Biochemist: How does a nanobody grip a largely helical surface where charged side chains lie beside exposed hydrophobic ones? That is the problem posed by this site on a glycine reductase complex protein from Vescimonas.

The target sequence is: MYLIVTNNPMAAKEFAGQGEVRLYPEDTYREILVRARDLVYIGHRLCNHPLYGSLRPHETPYRTVVLSDRPQTPDEEECLIMSEAITRIDTFTPPDRAKMPQRILEDYQMIDCSLVRNTFAF

The starting nanobody is: QVQLQESGGGSVQPGGSLTLSCAASGYGYRIESMGWFRQAPGKENEGVAAINSYVGYATYADSVKGRFTISRDNAKDTVYLRMNSLKPEDTAIYYCASLATSVSTGRIGLYWGQGTQVTVSS

Predicted complex (target, then binder):
């Protein structure tokens, strides 16, 4: 089972069977990454790359981070991965969700789900 | 370099309460998160709680949720761990730790205090 931290309501619904979902629908993607970094800091293992391997991670307002459901001894290398992800996203101007039509937001929600889906065992 | 000073450890009976504090000092670093870790005899270090400097969100290990509360004093770079309903299995050395970024290099690091003993026994 997993611990899933997301601002994407579609991901919260789709992945509810995979473990505990913590949905923060008013968070920016940066706030999601900071929450996930702090969970990694206290010992949760990082199960997906926080930027999904994307060349343009800032184009979507949504972020979903998948973590182990149990903390272990903290892994400094995974803390570094999270910190570097946050630093990289900070080089971009974030998207403004308030200026996006609802259909576009839903498309980004679906894309976020598709990118996360490969994290889980089939 | 970040310097961390813990205080507030001691002995209590089961069901009792303690509050730990951790003051951070030093130059050339920006503190990203502060938190508490513990190590019981013969066991691995485990994360207990963390609070970030960005938005002040708190993160807890499942074993302490509902019993422990982390907080910070915004003016003093000091975090507190209020521990209620203490159990014998909470007996450990409690370490304050900081996740901090060097201003000069931009690199993140994990910094540890000396630890304070908490003993819960009848």
């Amino acid at each position: 089972m997993y611990l899933i931290v997301t601002n994407n309501p579609m991901a919260a619904k789709e992945f509810a069977g995979q473990g505990e979902v913590r949905l923060y629908p008013e968070d920016t993607y940066r706030e999601i990454l900071v929450r996930a970094r702090d969970l990694v800091y206290i010992g949760h293992r990082l199960c997906n790359h926080p930027l999904y391997g994307s060349l343009r991670p800032h184009e979507t307002p949504y972020r979903t981070v998948v973590l182990s459901d149990r903390p272990q001894t903290p892994d400094e290398e995974e803390c570094l991965i999270m910190s570097e992800a946050i630093t990289r996203i900070d080089t971009f101007t974030p998207p403004d969700r308030a200026k996006m039509p609802q259909r576009i937001l839903e498309d980004y929600q679906m894309i976020d789900c598709s990118l996360v889906r490969n994290t889980f065992a089939f | 370099q970040v310097q961390l000073q813990e205080s507030g450890g001691g002995s209590v009976q089961p069901g009792g309460s303690l509050t730990l504090s951790c003051a951070a000092s030093g130059y050339g670093y920006r503190i990203e998160s502060m938190g508490w870790f513990r190590q019981a005899p013969g066991k691995e270090n485990e994360g207990v709680a963390a609070i970030n400097s960005y938005v002040g969100y708190a993160t807890y290990a499942d074993s302490v949720k509902g019993r422990f509360t982390i907080s910070r004093d915004n003016a003093k770079d000091t975090v507190y761990l209020r521990m209620n309903s203490l159990k014998p299995e909470d007996t450990a050395i409690y370490y304050c730790a900081s996740l901090a970024t060097s201003v000069s290099t931009g690199r993140i690091g994990l910094y540890w205090g000396q630890g304070t003993q908490v003993t819960v026994s009848s």

Structural biologist: It has to cover the greasy groups while leaving the charges with partners or water. Every structure and outcome here is computed, and none is measured. Numbering runs sequentially along each chain, with no antibody scheme. Each mutant is built on the template, the best design so far.

Biochemist: What does Ser33Thr + Asn52His + Arg107Gly do, with one mutation in each CDR?

Structural biologist: It is far less likely to bind, by the model. In the template, Ser33 hydrogen-bonds to target Arg37 and Asp38, Asn52 also bonds to Asp38, and Arg107 only grazes target Leu80. The mutant has no reliable placement. Bulkier side chains may disturb those bonds, but no single mutation can be blamed.

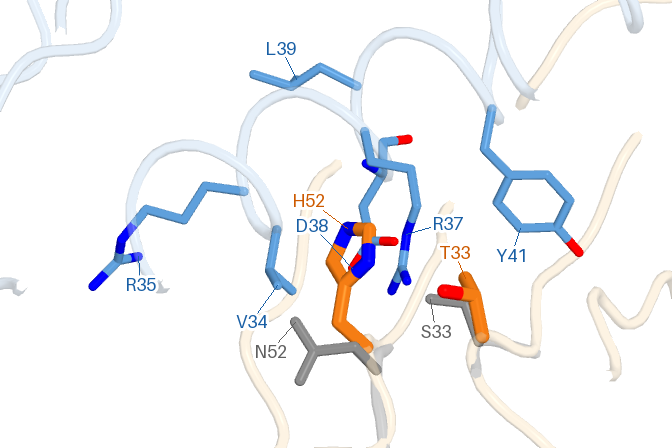
Asn52His and Ser33Thr overlaid on the earlier pose near target Arg37 and Asp38, with old side chains gray, new ones orange and target residues blue. Each close-up shows one of several predicted models, with close polar atoms joined by dashes; the text goes by what most predictions agree on, which may be fewer bonds.

Biochemist: And Tyr57Arg, in CDR2?

Structural biologist: Predicted binding becomes much less likely. Tyr57 lies against target Arg35 and hydrogen-bonds to it. In that arrangement an arginine would put like charges together, which may be why no clear pose emerges.

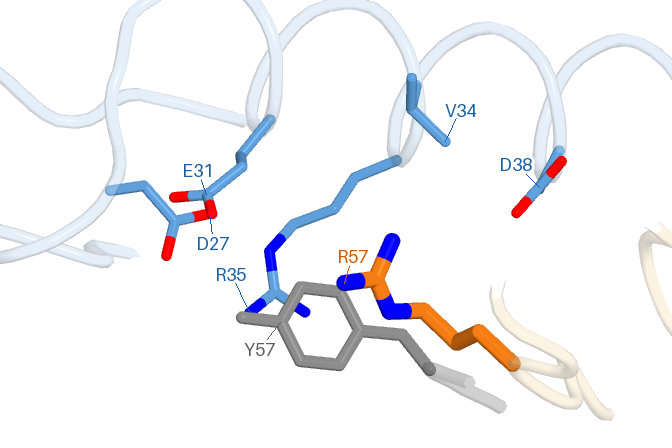
Tyr57Arg beside target Glu31, Arg35 and Asp38.

Biochemist: What about Glu32Asp, in CDR1?

Structural biologist: The model finds it about as likely to bind, so the template stays. Glu32 forms a salt bridge with target Arg37, which the shorter aspartate scarcely reaches. Meanwhile binder Thr59 gains contact with target Asp38. The bridge appears dispensable.

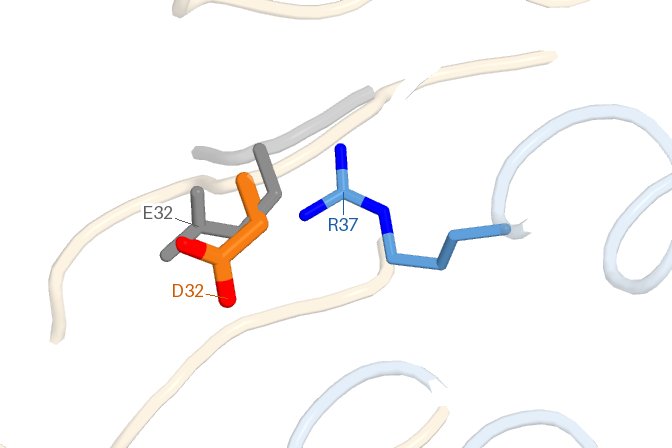
Glu32Asp beside target Arg37.

Biochemist: How does Leu110Lys fare, in CDR3?

Structural biologist: It is far less likely to bind in the prediction, with no settled pose. Leu110 rests against target Tyr41 and Glu76. Lysine might pair with the glutamate, but losing hydrophobic cover for the tyrosine probably costs more.

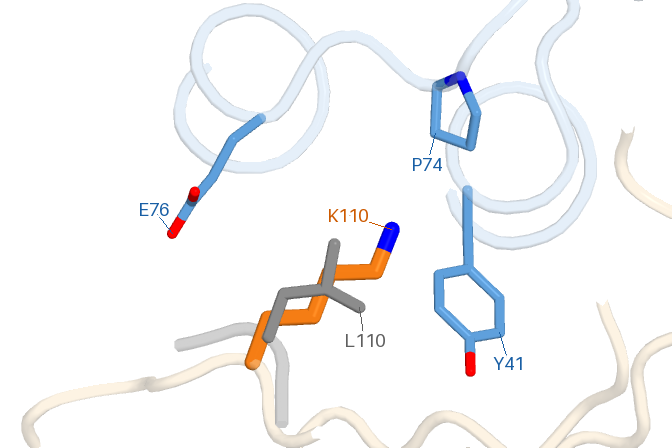
Leu110Lys overlaid on the earlier pose near target Tyr41, Pro74 and Glu76.

Biochemist: And Leu99Gln, in the same loop?

Structural biologist: The modelled chance of binding drops sharply. Leu99 presses against target Arg37 and Tyr41, whereas the mutant cannot be placed with confidence. Glutamine is similar in size, so the likely trouble is burying a polar amide without partners.

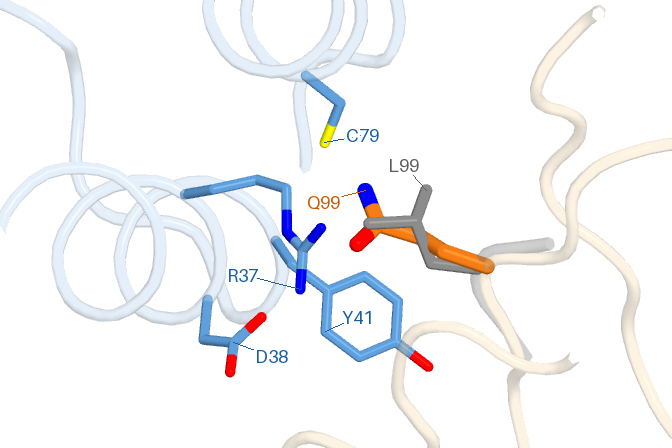
Leu99Gln overlaid on the earlier pose near target Arg37 and Tyr41.

Biochemist: What happens with Glu32Asp + Ala97Val + Gly109Thr?

Structural biologist: Binding is much less likely, by the model, and the pose is uncertain. In the template's CDR3, the Ala97 backbone hydrogen-bonds to target Tyr41, and Gly109 brushes target Glu76. Since Glu32Asp alone is neutral, suspicion falls on added bulk at one or both of these small residues.

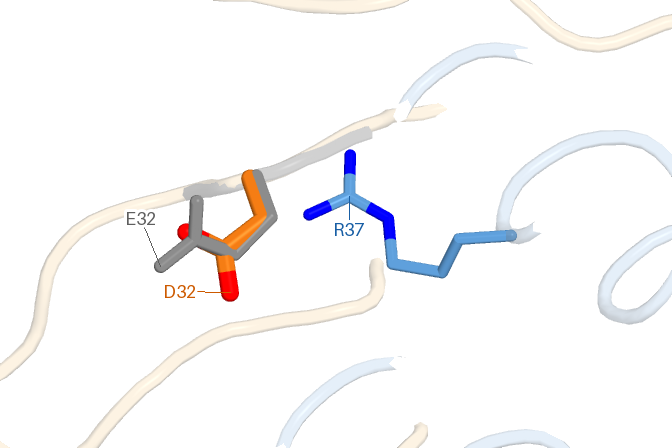
Glu32Asp from this mutant, overlaid on the earlier pose beside target Arg37.

Biochemist: How about Tyr54Trp + Thr59Met + Gly109Asn?

Structural biologist: The model makes it far less likely to bind. In CDR2, Tyr54 lies on target Arg30, Glu31 and Val34, and Thr59 on target Leu39 and Ile42. All three replacements are larger, so crowding is plausible, but there is no dependable pose to show where.

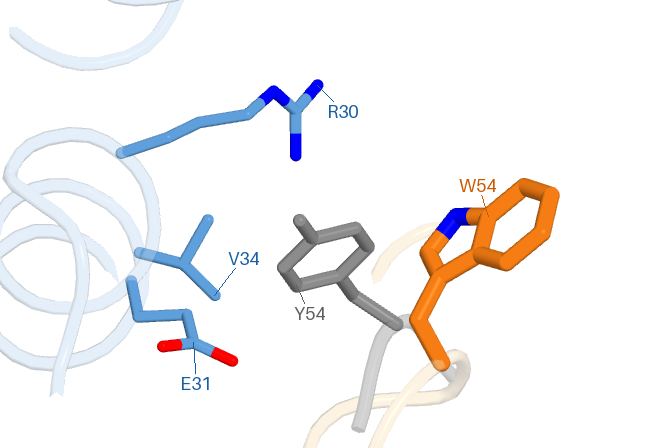
Tyr54Trp overlaid on the earlier pose near target Arg30, Glu31 and Val34.

Biochemist: What does Ile108Leu do, in CDR3?

Structural biologist: This mutant is more likely to bind, by the model, and becomes the template. Isoleucine touches target Leu80 and Ser83; leucine keeps both and adds Cys79. Moving the branch one carbon outward seems to fit this helix better while keeping the same hydrophobic character.

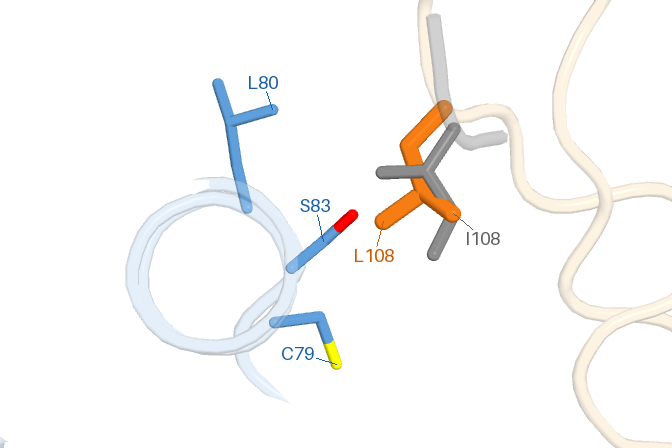
Ile108Leu against target Cys79, Leu80 and Ser83.

Biochemist: And Glu32Asp + Asn52Arg on that template?

Structural biologist: Its predicted chance of binding is far lower, and it finds no definite pose. Glu32 pairs with target Arg37, while Asn52 sits against target Val34 and bonds to Asp38. Arginine could complement that aspartate but may be too long for the space. It is the likelier culprit, given that Glu32Asp is tolerated in the starting design.

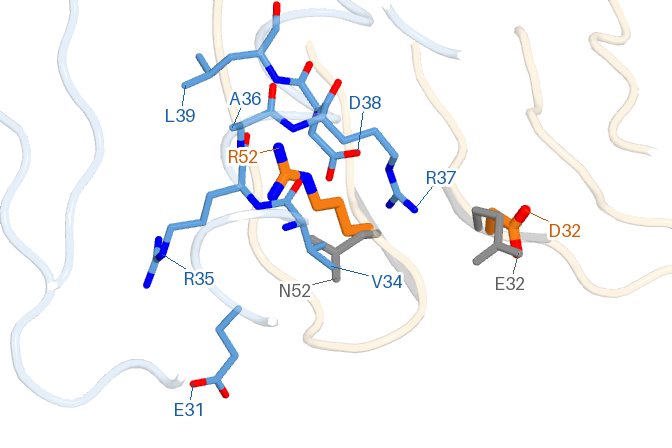
Asn52Arg and Glu32Asp overlaid on the earlier pose near target Val34, Arg37 and Asp38.

Biochemist: What of Asn52Leu + Tyr57Arg + Val103Ile?

Structural biologist: By the model, it is much less likely to bind. Leucine cannot make Asn52's hydrogen bond to target Asp38, and Tyr57's ring no longer covers target Arg35. Val103, in CDR3, has no lasting target contact. The CDR2 losses may matter, but without a trustworthy pose the effects cannot be separated.

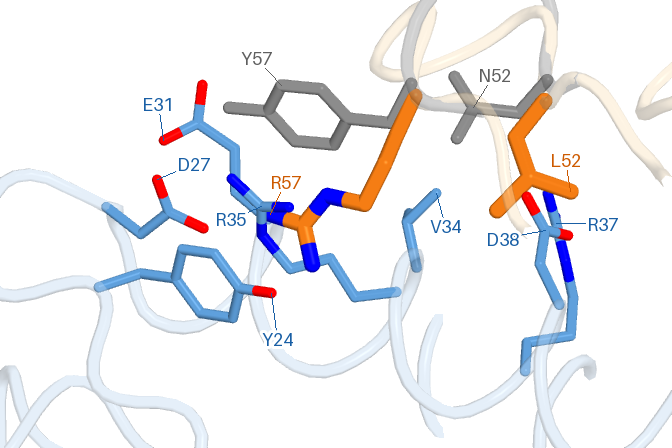
Tyr57Arg and Asn52Leu overlaid on the earlier pose near target Val34, Arg35 and Asp38.

Biochemist: How does Glu32Arg + Tyr54Phe come out?

Structural biologist: Far less likely to bind, the prediction says, with no firm placement. Position 32 turns from a partner of target Arg37 into a like charge, and Tyr54, against target Arg30 and Val34, loses its hydroxyl. Repulsion is a reasonable guess, though neither mutation appears alone.

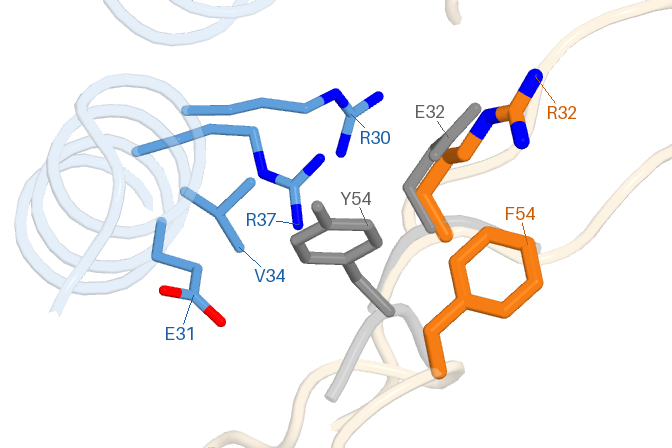
Tyr54Phe and Glu32Arg overlaid on the earlier pose near target Arg30, Val34 and Arg37.

Biochemist: And Ile51Ser + Tyr57Phe + Leu108Val?

Structural biologist: The model rates it less likely to bind. Phe57 still lies on target Arg35 but loses the hydrogen bond, and the shorter Val108 misses target Cys79. Position 51, in CDR2, makes no regular target contact either way. The Glu32 salt bridge also goes, as does packing by binder Ser33 on target Tyr41 and binder Tyr54 on target Val34. Several small losses may add up.

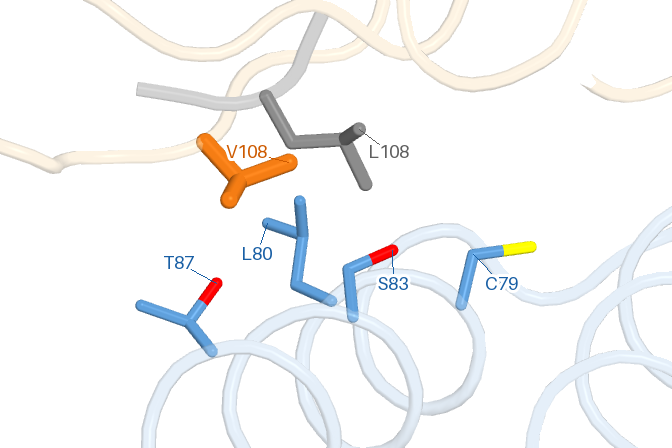
Leu108Val near target Cys79, Leu80 and Ser83.

Biochemist: What does Asn52Leu do by itself?

Structural biologist: Binding becomes far less likely in the model, and no convincing pose remains. Leucine could still touch target Val34, but it cannot replace the amide's bond to Asp38. This template's arrangement apparently depends on that polar contact.

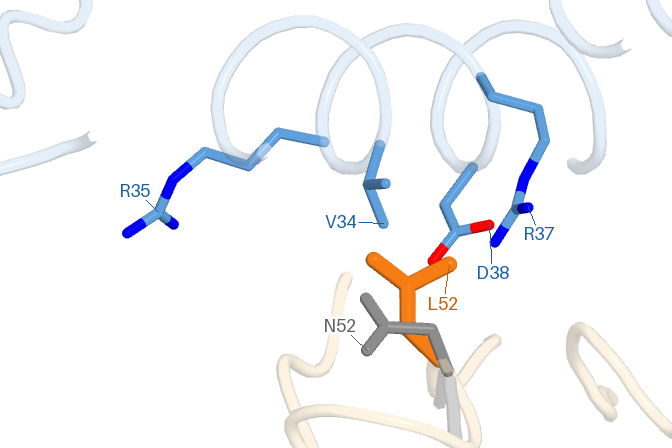
Asn52Leu overlaid on the earlier pose near target Val34 and Asp38.

Biochemist: What about Gly35Leu + Tyr57Val + Thr59Val?

Structural biologist: That mutant is predicted to be much less likely to bind. The backbone of Gly35, in CDR1, bonds to target Tyr41, and a leucine could obstruct that approach. The valines remove the ring on target Arg35 and a hydroxyl near target Leu39 and Ile42. With the pose unresolved, any of these could contribute.

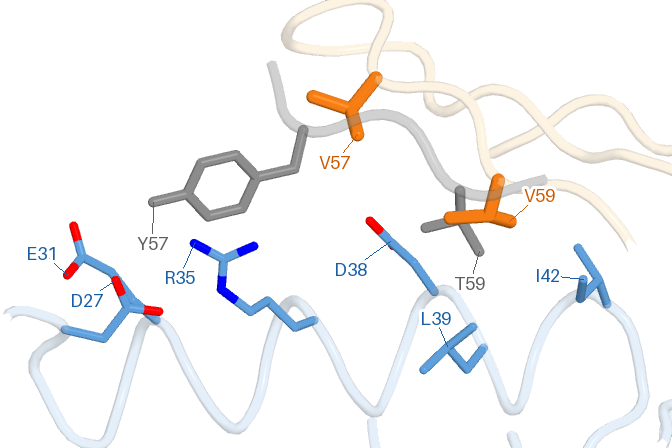
Thr59Val and Tyr57Val near target Arg35, Leu39 and Ile42.

Biochemist: And Asn52Leu + Tyr57Arg + Gly109Ser?

Structural biologist: It is far more likely to bind, by the model, and becomes the template. The nanobody sits differently. Leu52 lies on target Tyr41, where Asn52 met Val34 and Asp38. Arg57 trades the tyrosine's contact with target Arg35 for a salt bridge to Asp38, despite target Arg37 nearby. Ser109 just grazes target Glu76, where glycine had no steady contact.

The binder's framework gains hydrogen bonds from Glu44, Asn45 and Gly47 to target Gln72, Thr73 and Pro71, respectively. In exchange, binder Glu32 loses its salt bridge, and Ser33 its bonds to target Arg37 and Asp38.

Biochemist: How does that square with the other mutants carrying Leu52 or Arg57?

Structural biologist: Perhaps arginine takes over Asp38, freeing position 52 to be hydrophobic. Yet the same pair fares badly with Val103Ile, so Ser109 seems to help, or Ile103 to hurt, or both. Their contacts do not explain the difference.

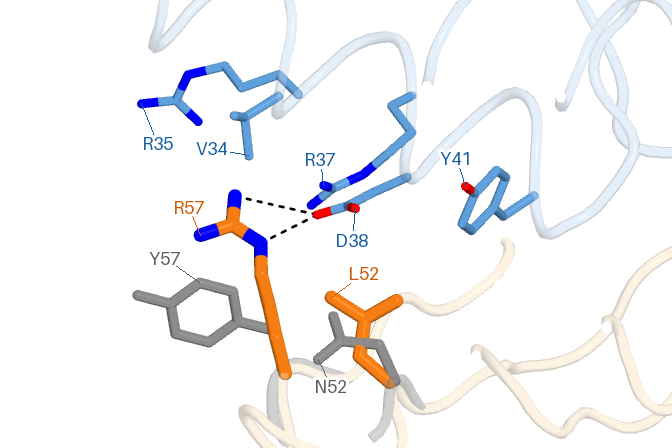
Tyr57Arg and Asn52Leu near target Arg37, Asp38 and Tyr41, with the old binder overlaid on the new pose.

Biochemist: What does Gly28Thr + Tyr54Glu do?

Structural biologist: The model finds binding more likely, and both mutations are kept. Neither position 28 in CDR1 nor 54 in CDR2 holds a steady target contact, in the template or the mutant, so the contacts leave this gain unexplained.

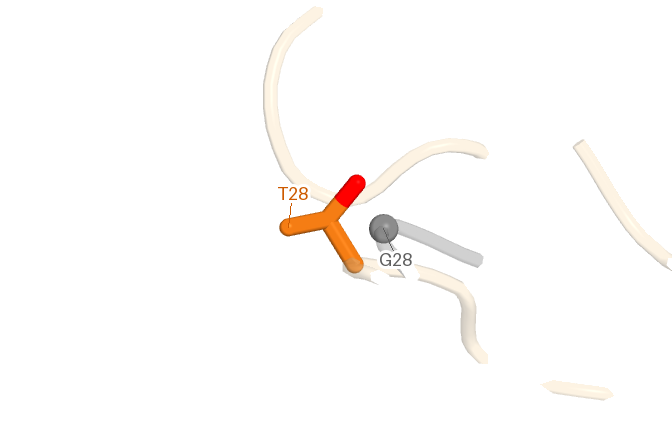
Gly28Thr, with no target residue close enough to draw.

Biochemist: Which design is best overall?

Structural biologist: That one, carrying Gly28Thr + Asn52Leu + Tyr54Glu + Tyr57Arg + Ile108Leu + Gly109Ser. It is predicted to be far more likely to bind than the start, with a confidently modelled interface.

Its sequence is: QVQLQESGGGSVQPGGSLTLSCAASGYTYRIESMGWFRQAPGKENEGVAAILSEVGRATYADSVKGRFTISRDNAKDTVYLRMNSLKPEDTAIYYCASLATSVSTGRLSLYWGQGTQVTVSS

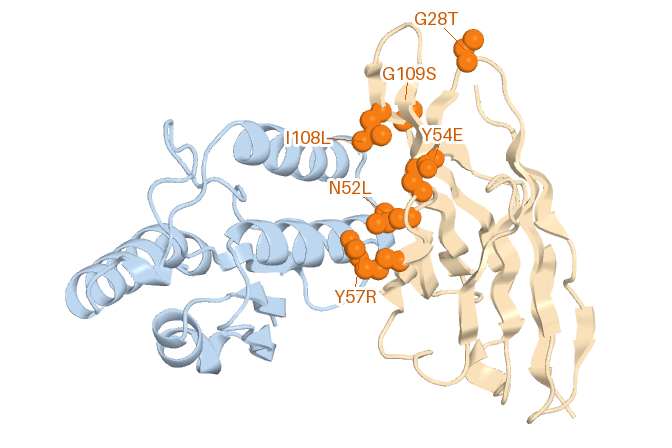
The final complex, with the target pale blue, the binder pale orange and side chains that differ from the start as orange spheres.

Biochemist: So what does this target want from a binder?

Structural biologist: The predictions favor a largely hydrophobic collar around target Tyr41, made by binder Leu52 and Leu99 with Ser33, while Glu32 supplies a hydrogen bond. They favor leucines along CDR3: Leu99 also reaches target Cys79, Leu108 covers Cys79 and Leu80, and Leu110 lies on Pro74 and Glu76. Target Asp38 has a polar partner in both poses, finally binder Arg57, with Thr59 packed alongside.

The framework carries part of the interface too. Binder Phe37 covers target Ile42 and Pro74, binder Trp112 joins it on that proline, and binder Asp62 pairs with target Arg22. Binder Glu44, Asn45 and Gly47 hydrogen-bond to the target loop from Pro71 to Thr73.

The predictions disfavor polar replacements at binder positions 99 and 110. Less certainly, since those mutations come in groups, they disfavor a positive charge at 32, extra bulk at 35 or 97, and a shorter side chain at 108. Leu52 and Arg57 are each disfavored alone and favored only together in the company of Ser109, so they are best carried as a set.